Mutations in an antibody Fv against a bacterial HTH cro/C1-type domain

Target, a bacterial HTH cro/C1-type domain-containing protein, possibly one domain of it: MGKEIRLKFGRRIRRLREKKGWTQEELAYRAGLAVRQVQYLESKNPSPAKIDTIEMIAKAFGISCSRLLDL

Starting Fv, heavy and light variable domains: VH: EVQLLESGGGLVQPGGSLRLTCATSGFTSKNVILSWVRQAPGKGLEWVSSYLLSGSKTYYADSVKGRFTISRDNSKSTLSLHMNSLRAEDSALYFCAKFELGDRPGTFSMSWGQGTLVTVSS VL: DIQMTQSPSTLSASVGDRVTITCRASQSINIHLAWYQQKPGKAPKLLIYTASSLQSGVPSRFSGSGSGTEFTLTISSLQPDDFATYYCQHHDFASYTFGQGTKVEIK

Predicted structure:
Amino acid sequence: MGKEIRLKFGRRIRRLREKKGWTQEELAYRAGLAVRQVQYLESKNPSPAKIDTIEMIAKAFGISCSRLLDL
Amino acid sequence: EVQLLESGGGLVQPGGSLRLTCATSGFTSKNVILSWVRQAPGKGLEWVSSYLLSGSKTYYADSVKGRFTISRDNSKSTLSLHMNSLRAEDSALYFCAKFELGDRPGTFSMSWGQGTLVTVSS
Amino acid sequence: DIQMTQSPSTLSASVGDRVTITCRASQSINIHLAWYQQKPGKAPKLLIYTASSLQSGVPSRFSGSGSGTEFTLTISSLQPDDFATYYCQHHDFASYTFGQGTKVEIK
């Protein structure tokens, strides 16, 4: 349960960071996350994201949480 | 402990070229950014260029774009800065620096070499 | 281009003084600011990262604060080893911009 939404979220993150020209390391730095957290979120077996993690990523991209979750 | 050792500095005429190298002591995690930072005599610090190890991605200050090229030889654990079309304002002590992203979110460390002097003068 | 402006350029102080150095960014840099100490003929030494986090091995008399456009470095009780030049740095992942430096001199 929930794997499909996690895969969609990972692809959304990847699309948004690649649009900015960012590596996973750059996203992690700007969001205040460990690099491995970003790697797991984008992987083929993604971790669930905490609400706090979603907010940190949204702030890094300069968008609302609502816009980030528009999967 | 990883030590950074710069070499290749010297006297060169305007328009000339020079290659700086930095020995990184052979140990580098993949979450590392290697950088060149310069300091003209009596002046402040100025960032020149960076190399992101994990993605082989390069970054340049506007003042050196198109003239300087940063590169890494992973087999020799060396960072290079190839400098072309040198100008008087490029005269500086050039430091090699290593920025390492920490294991915990938002943590990192930084190490510096002692610098190699470049003088551009006719 | 983000400009980093430090003040003061030079500061005279005595051992035991509380010292405060200010760094202003021309636009918001969030918390992506570092502070360095540099002594003549030496490489810079990282003191503070992400605006307020103390680097390992740095004495607790050093502290950093601020976010957005205004940041401070404070030395609570100046020691003889602290007479040096201090730089703030916008650490934009792999691109950096340094302030012009603040020289802390013995009074």
């Amino acid at each position: 349960m929930g794997k499909e939404i996690r895969l969609k979220f990972g692809r959304r993150i990847r699309r948004l960071r690649e649009k900015k020209g960012w590596t996973q390391e750059e996203l992690a730095y700007r969001a205040g996350l460990a690099v491995r957290q970003v790697q797991y979120l984008e992987s083929k077996n993604p971790s669930p994201a905490k609400i706090d993690t979603i907010e940190m990523i949204a702030k890094a991209f300069g968008i609302s949480c609502s816009r980030l979750l528009d999967l | 402990e990883v030590q950074l050792l710069e070499s290749g500095g010297g006297l060169v005429q305007p328009g000339g070229s020079l290659r700086l190298t930095c020995a990184t002591s052979g140990f580098t995690s993949k979450n590392v950014i290697l950088s060149w930072v310069r300091q003209a005599p009596g002046k402040g610090l100025e960032w020149v260029s960076s190399y992101l190890l994990s993605g082989s991605k390069t970054y340049y200050a506007d003042s050196v774009k198109g003239r300087f090229t940063i590169s890494r030889d992973n087999s020799k654990s060396t960072l290079s800065l190839h400098m072309n079309s040198l100008r008087a304002e490029d005269s500086a002590l050039y430091f090699c620096a290593k920025f390492e992203l920490g294991d915990r979110p938002g943590t990192f460390s930084m190490s510096w070499g002692q610098g190699t002097l470049v003088t551009v003068s006719s | 281009d983000i400009q980093m402006t430090q003040s003061p350029s030079t500061l005279s102080a005595s051992v035991g003084d509380r010292v405060t150095i200010t760094c202003r960014a021309s636009q918001s840099i969030n918390i992506h600011l570092a502070w360095y100490q540099q002594k003549p003929g030496k490489a810079p030494k990282l003191l503070i990262y992400t605006a307020s986090s103390l680097q390992s091995g740095v004495p607790s008399r050093f502290s950093g604060s601020g976010s957005g456009t205004e940041f401070t470095l404070t030395i609570s009780s100046l020691q003889p080893d602290d007479f040096a030049t201090y730089y703030c740095q916008h650490h934009d992942f792999a691109s950096y911009t340094f302030g012009q430096g603040t020289k802390v001199e013995i009074k």

The site comprises target E25, E26, Y29, R30, V35 and Q37 in helices, and G21, T23, G32, L33 and A34 in loops. At the start, light H32, H91 and F93 gather around target Y29, and light D92 forms a salt bridge with target R30. Heavy S54 and L101 meet target E25, heavy L52 touches target T23, heavy K57 hydrogen-bonds to the target G21 backbone, and heavy P105 lies against target L33 and A34.

All structures and binding outcomes here are computed predictions, with none measured experimentally. Residues are numbered sequentially along each chain. Each variant is built on and compared with the baseline, the best design up to that point.

Light D92E lengthens the CDR-L3 acid that pairs with target R30. The variant is predicted to bind more weakly and is not kept. Glutamate still makes the salt bridge, but light H91 loses a hydrogen bond to target Y29. Accommodating the extra methylene may disturb the adjacent histidine.

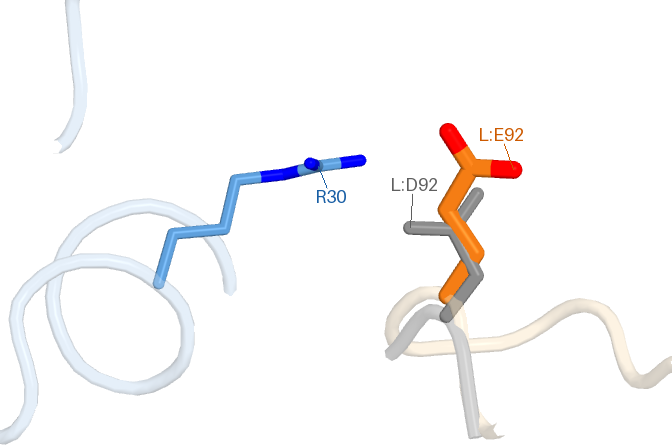
Light D92E beside target R30, with the old side chain in gray, the new one in orange and target residues in blue. The close-ups each come from a single predicted structure, whose polar contacts are dashed; the text follows the consensus of the predictions, so the two can differ.

The next variant is heavy N31F + heavy L34M + light H32Y. In CDR-H1, N31 grazes target E25 and V35 while L34 has no stable target contact; light H32, in CDR-L1, rests on target Y29. Predicted affinity falls sharply, and the set is discarded. The Fv has no reliable placement on the target. Added aromatic bulk could crowd the interface, but no single mutation can be blamed.

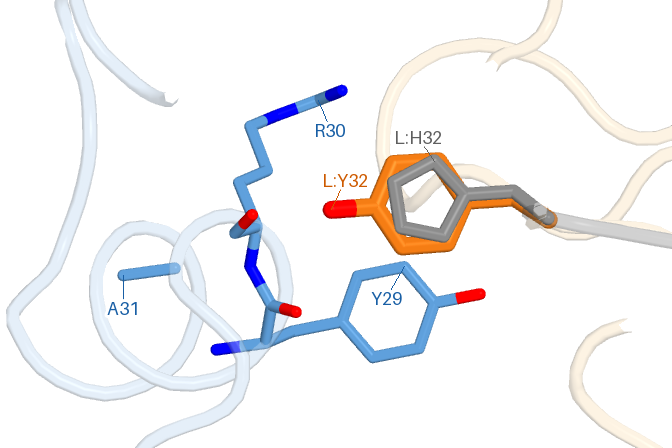
Light H32Y with target Y29, R30 and A31, the variant superimposed on the baseline pose.

Heavy N31W alone puts a large indole where asparagine skims target E25 and V35. Predicted binding is essentially unchanged, so asparagine stays. The tryptophan packs against target E25, V35 and R36. There is evidently room for bulk here, but covering this largely charged patch seems to earn little.

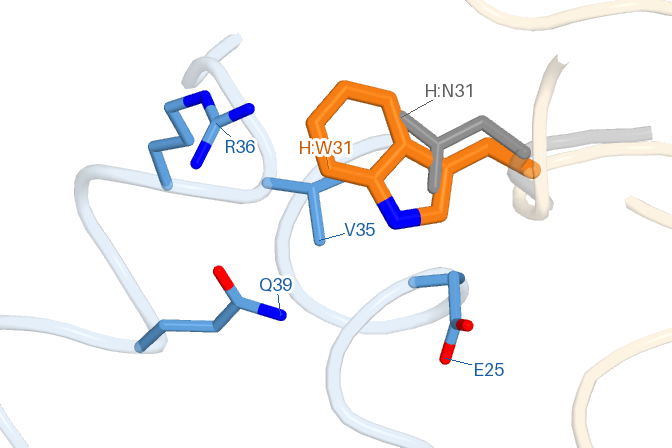
Heavy N31W with target E25, V35, R36 and Q39.

Light F93W enlarges the CDR-L3 ring that lies against target E25, E26 and Y29. This variant is predicted to bind more tightly and becomes the baseline. Tryptophan preserves that packing and adds a hydrogen bond to target E26, although heavy L52 loses touch with target T23. The indole probably suits the spot because it combines a broad face with an NH donor for a nearby carboxylate.

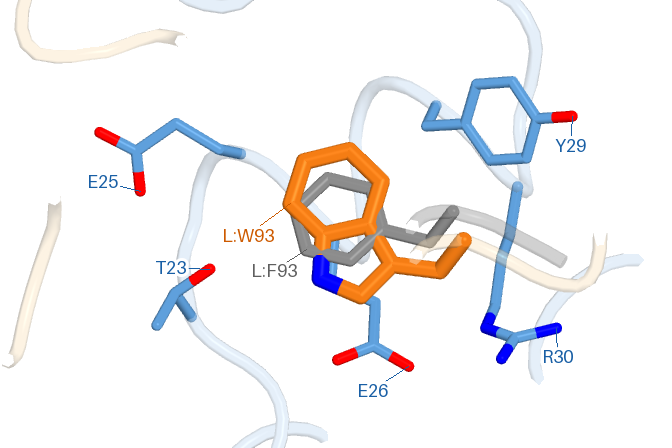
Light F93W with target T23, E25, E26, Y29 and R30.

Heavy F99S swaps a CDR-H3 ring that packs against target Y29 for a small hydroxyl side chain. The predicted effect is negative, and phenylalanine is retained. Serine makes no lasting target contact. Elsewhere in the loop, heavy D103 gains a backbone hydrogen bond with target V35 and heavy P105 reaches target G32, but these apparently fail to repay the lost aromatic packing.

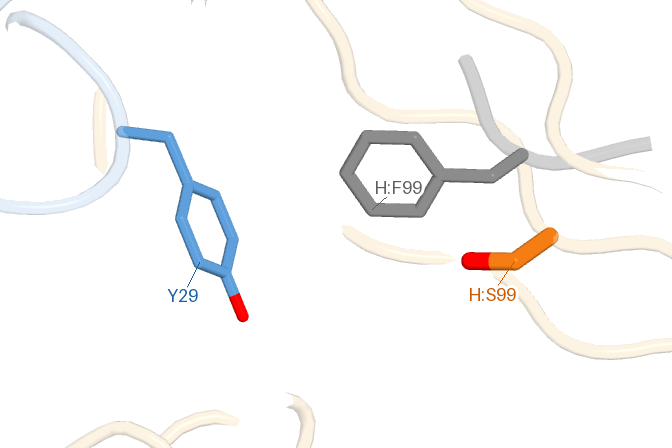
Heavy F99S beside target Y29.

Heavy K30N removes a positive charge from a CDR-H1 position with no persistent target contact. Predicted affinity stays about level, and the baseline stands. Asparagine does not engage the target either, which probably explains the indifference.

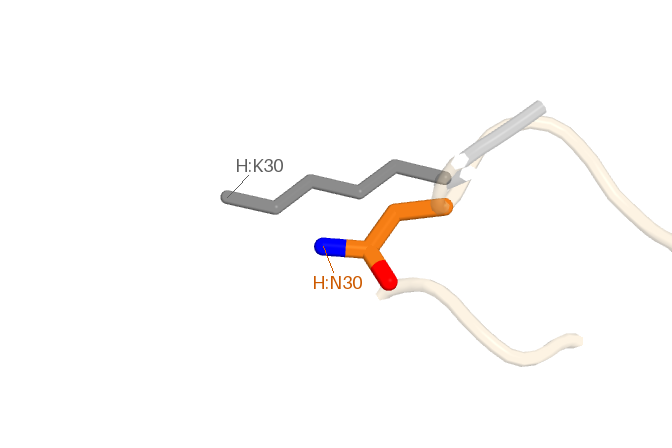
Heavy K30N, with no target residue near enough to be drawn.

Heavy F108W expands another CDR-H3 aromatic that rests against target Y29. It is predicted to strengthen binding and is carried forward. The tryptophan packs on the same tyrosine and gains no new partner. A wider ring may cover the tyrosine more fully or brace the loop, though the contacts alone do not settle the reason.

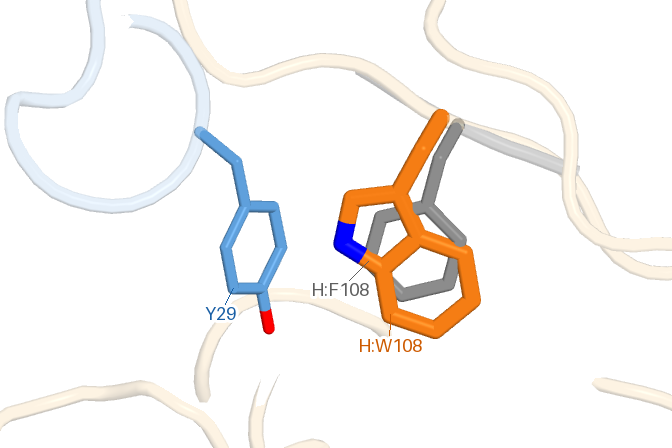
Heavy F108W beside target Y29.

Heavy K30N + light S53N + light A94G alters residues in CDR-H1, CDR-L2 and CDR-L3, none of which is in regular contact with the target. The combination is predicted to bind better, and all three mutations enter the baseline. Heavy N30 just brushes target E25, while light N53 and G94 remain out of contact. New hydrogen bonds appear elsewhere, from heavy S54 to target T23 and from light H32 to the target R30 backbone. The benefit thus looks indirect, perhaps a resettling of the loops. Heavy K30N was neutral alone on an earlier baseline, and the credit cannot be assigned to any one mutation.

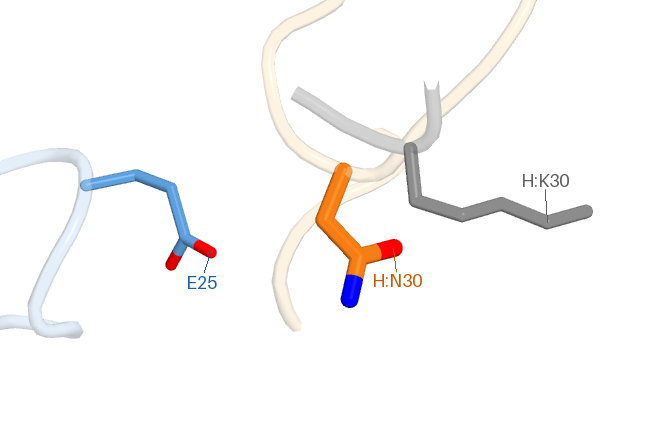
Heavy K30N, one of this variant's mutations, beside target E25.

Heavy S54G + heavy L101Y + light W93Y changes three residues that meet target E25. Heavy S54, in CDR-H2, hydrogen-bonds to it and to target T23; heavy L101, in CDR-H3, packs on it and on target Y29; light W93 covers target E25, E26 and Y29 and hydrogen-bonds to E26. The variant is predicted to bind far more weakly and is dropped. No dependable complex emerges. Losing the serine hydroxyl, enlarging the leucine and replacing the indole could each contribute.

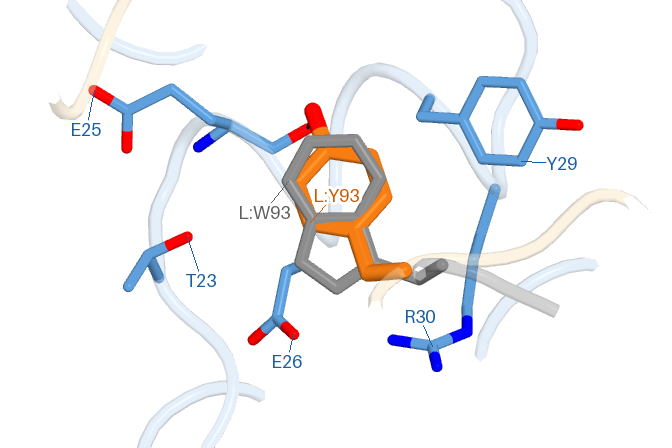
Light W93Y, one of this variant's mutations, with target T23, E25, E26, Y29 and R30.

Light W93Y is then made alone, replacing the indole that packs along the target helix and bonds to its E26. Predicted affinity again falls steeply, so tryptophan stays. The binding mode is too uncertain to assign contacts. Tyrosine also offers a ring and a donor, but its hydroxyl points from the tip of a narrower ring, so the geometry probably matters. This mutation is enough to account for the preceding loss, leaving the two heavy mutations unjudged.

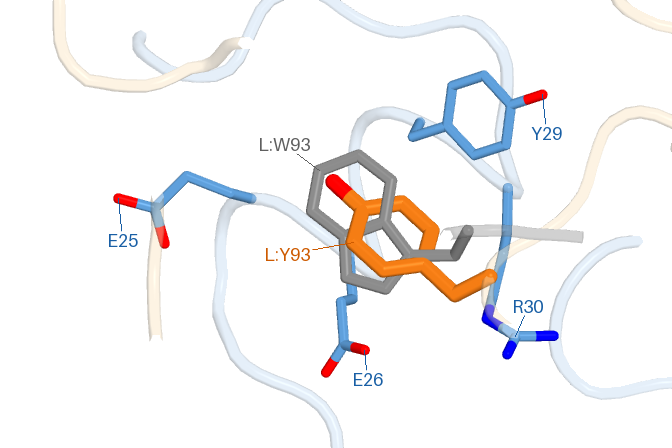
Light W93Y with target E25, E26, Y29 and R30.

The next combination is heavy L101I + heavy G106E + light D92H. Heavy L101 lies against target E25 and Y29, heavy G106 in CDR-H3 shares a backbone hydrogen bond with target G32, and light D92 pairs with target R30. The predicted effect is strongly negative, and none is kept. The variant finds no convincing position on the target. Histidine removes the charge facing the arginine, glutamate adds bulk where the backbones meet, and isoleucine branches closer to the main chain, but their effects cannot be separated.

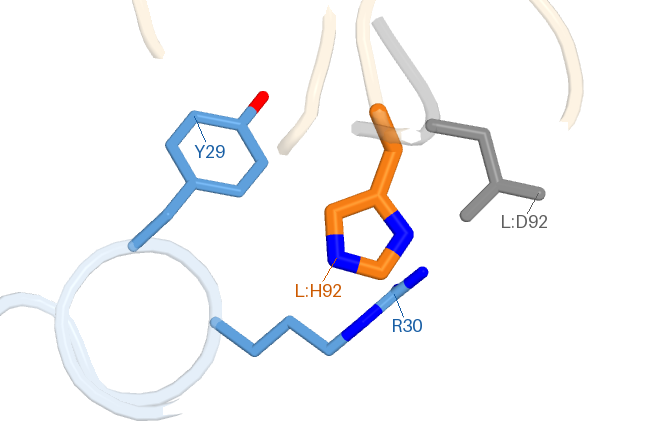
Light D92H with target Y29 and R30, the variant overlaid on the baseline pose.

Heavy N30S shortens the CDR-H1 residue that lightly touches target E25. The variant is predicted to bind about as well as the baseline, which keeps asparagine. Serine does form a hydrogen bond to target E25. At the rim of an interface, such a bond may do little more than replace one with water.

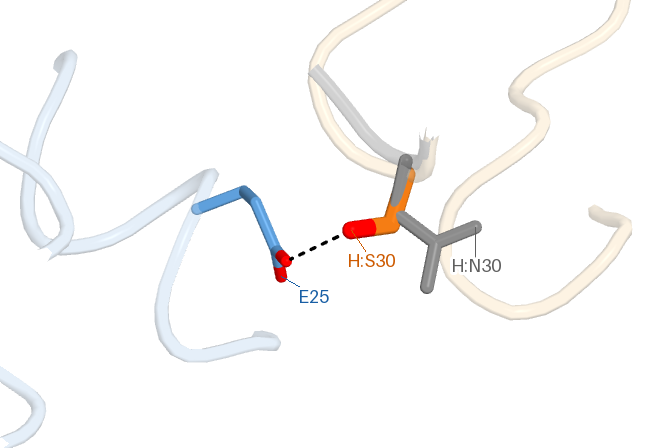
Heavy N30S beside target E25.

Light W93F restores the starting residue in place of the tryptophan that spans target E25, E26 and Y29 and bonds to E26. It is predicted to bind much worse and is set aside. Phenylalanine packs on the same residues but cannot donate the hydrogen bond, and heavy S54 also loses its bond to target T23. The loss is larger than the earlier gain from light F93W, suggesting that the intervening mutations have made the interface more dependent on the indole.

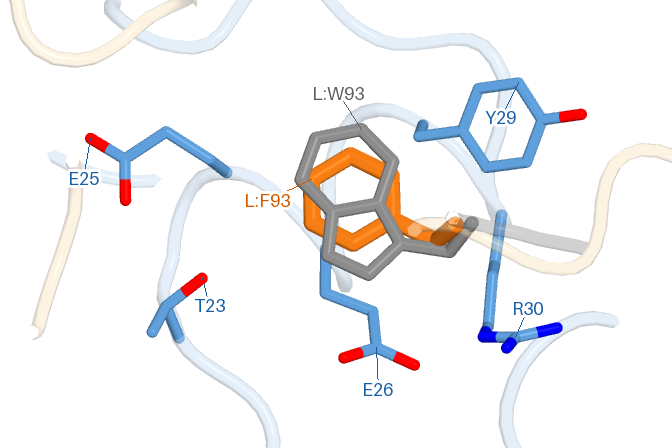
Light W93F with target T23, E25, E26, Y29 and R30.

Light H32F replaces the CDR-L1 histidine that now packs on target Y29 and R30 and hydrogen-bonds to the R30 backbone. The mutation is predicted to weaken binding greatly and is not adopted. No trustworthy pose remains. Phenylalanine is somewhat larger and lacks ring nitrogens, so it may both crowd the site and leave a backbone group without a partner.

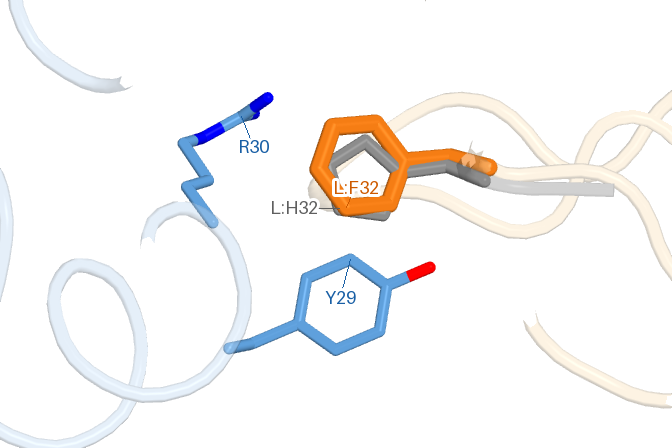
Light H32F with target Y29 and R30, the variant placed on the baseline pose.

Light H32Q puts a flexible amide in place of that same ring against target Y29 and R30. Predicted affinity falls, and histidine is retained. Glutamine packs on and hydrogen-bonds to target R30 but leaves Y29, and the pose shifts. Heavy I33, P105 and W108 pick up contacts with target Y29, Q37 and G32, respectively. Meanwhile heavy S54 loses its bond to target T23, heavy K57 its bond to target G21, and heavy P105 its packing on target L33. Together with light H32F, this suggests that the position needs both a compact ring and polarity.

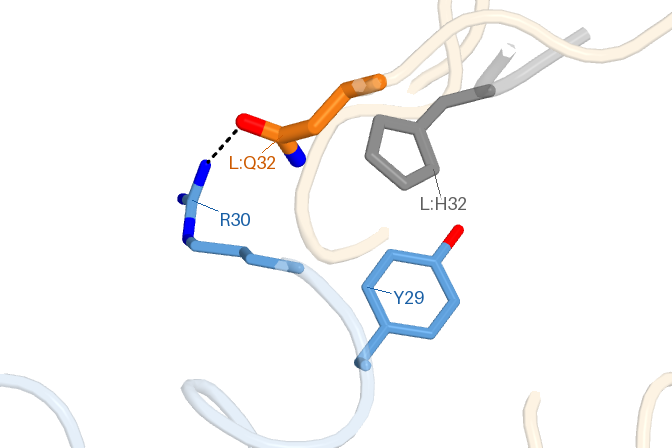
Light H32Q with target Y29 and R30.

Heavy D103Y exchanges a CDR-H3 acid that only grazes target A34 for an aromatic residue. The predicted effect is neutral, and aspartate stays. Tyrosine makes only glancing contact with target A34 and R36, so the position is probably too peripheral for its side chain to matter much.

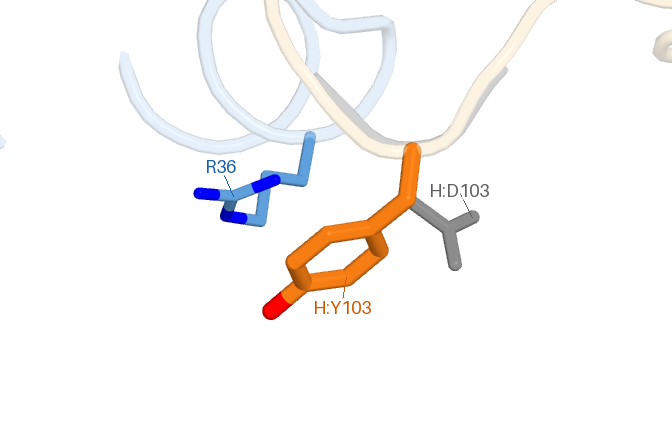
Heavy D103Y beside target R36.

The best design overall carries heavy K30N + heavy F108W + light S53N + light F93W + light A94G. It is predicted to bind far more tightly than the starting Fv, although its modelled interface is only moderately certain.

Final Fv: VH: EVQLLESGGGLVQPGGSLRLTCATSGFTSNNVILSWVRQAPGKGLEWVSSYLLSGSKTYYADSVKGRFTISRDNSKSTLSLHMNSLRAEDSALYFCAKFELGDRPGTWSMSWGQGTLVTVSS VL: DIQMTQSPSTLSASVGDRVTITCRASQSINIHLAWYQQKPGKAPKLLIYTASNLQSGVPSRFSGSGSGTEFTLTISSLQPDDFATYYCQHHDWGSYTFGQGTKVEIK

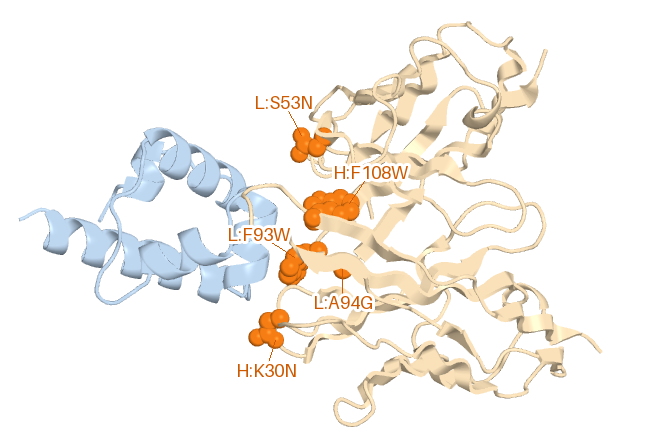
The whole final complex, with the target in pale blue, the Fv in pale orange and side chains that differ from the start as orange spheres.

The predictions favor a binder that surrounds target Y29 with rings, supplied here by heavy F99 and W108 and light H32, H91 and W93, alongside the aliphatic heavy L101. Tryptophan is preferred to phenylalanine at heavy 108, and to both phenylalanine and tyrosine at light 93, where it also bonds to target E26. Target R30 is best served by the short acid of light D92 and by light H32 bonding to its backbone. Heavy S54 supplies hydrogen bonds to target T23 and E25, heavy K57 and G106 bond to the target backbone at G21 and G32, and heavy P105 covers target L33 and A34, though none of these four is varied alone.

The predictions argue against shrinking heavy F99 to serine, lengthening light D92, giving up the indole at light 93, or keeping only the aromatic or only the polar character of light H32. Single changes at the peripheral heavy positions 30, 31 and 103 bring no predicted gain, even when they add contacts. The modelled interface responds most to well-fitted rings around target Y29, with polar groups placed to meet the neighboring E26 and R30.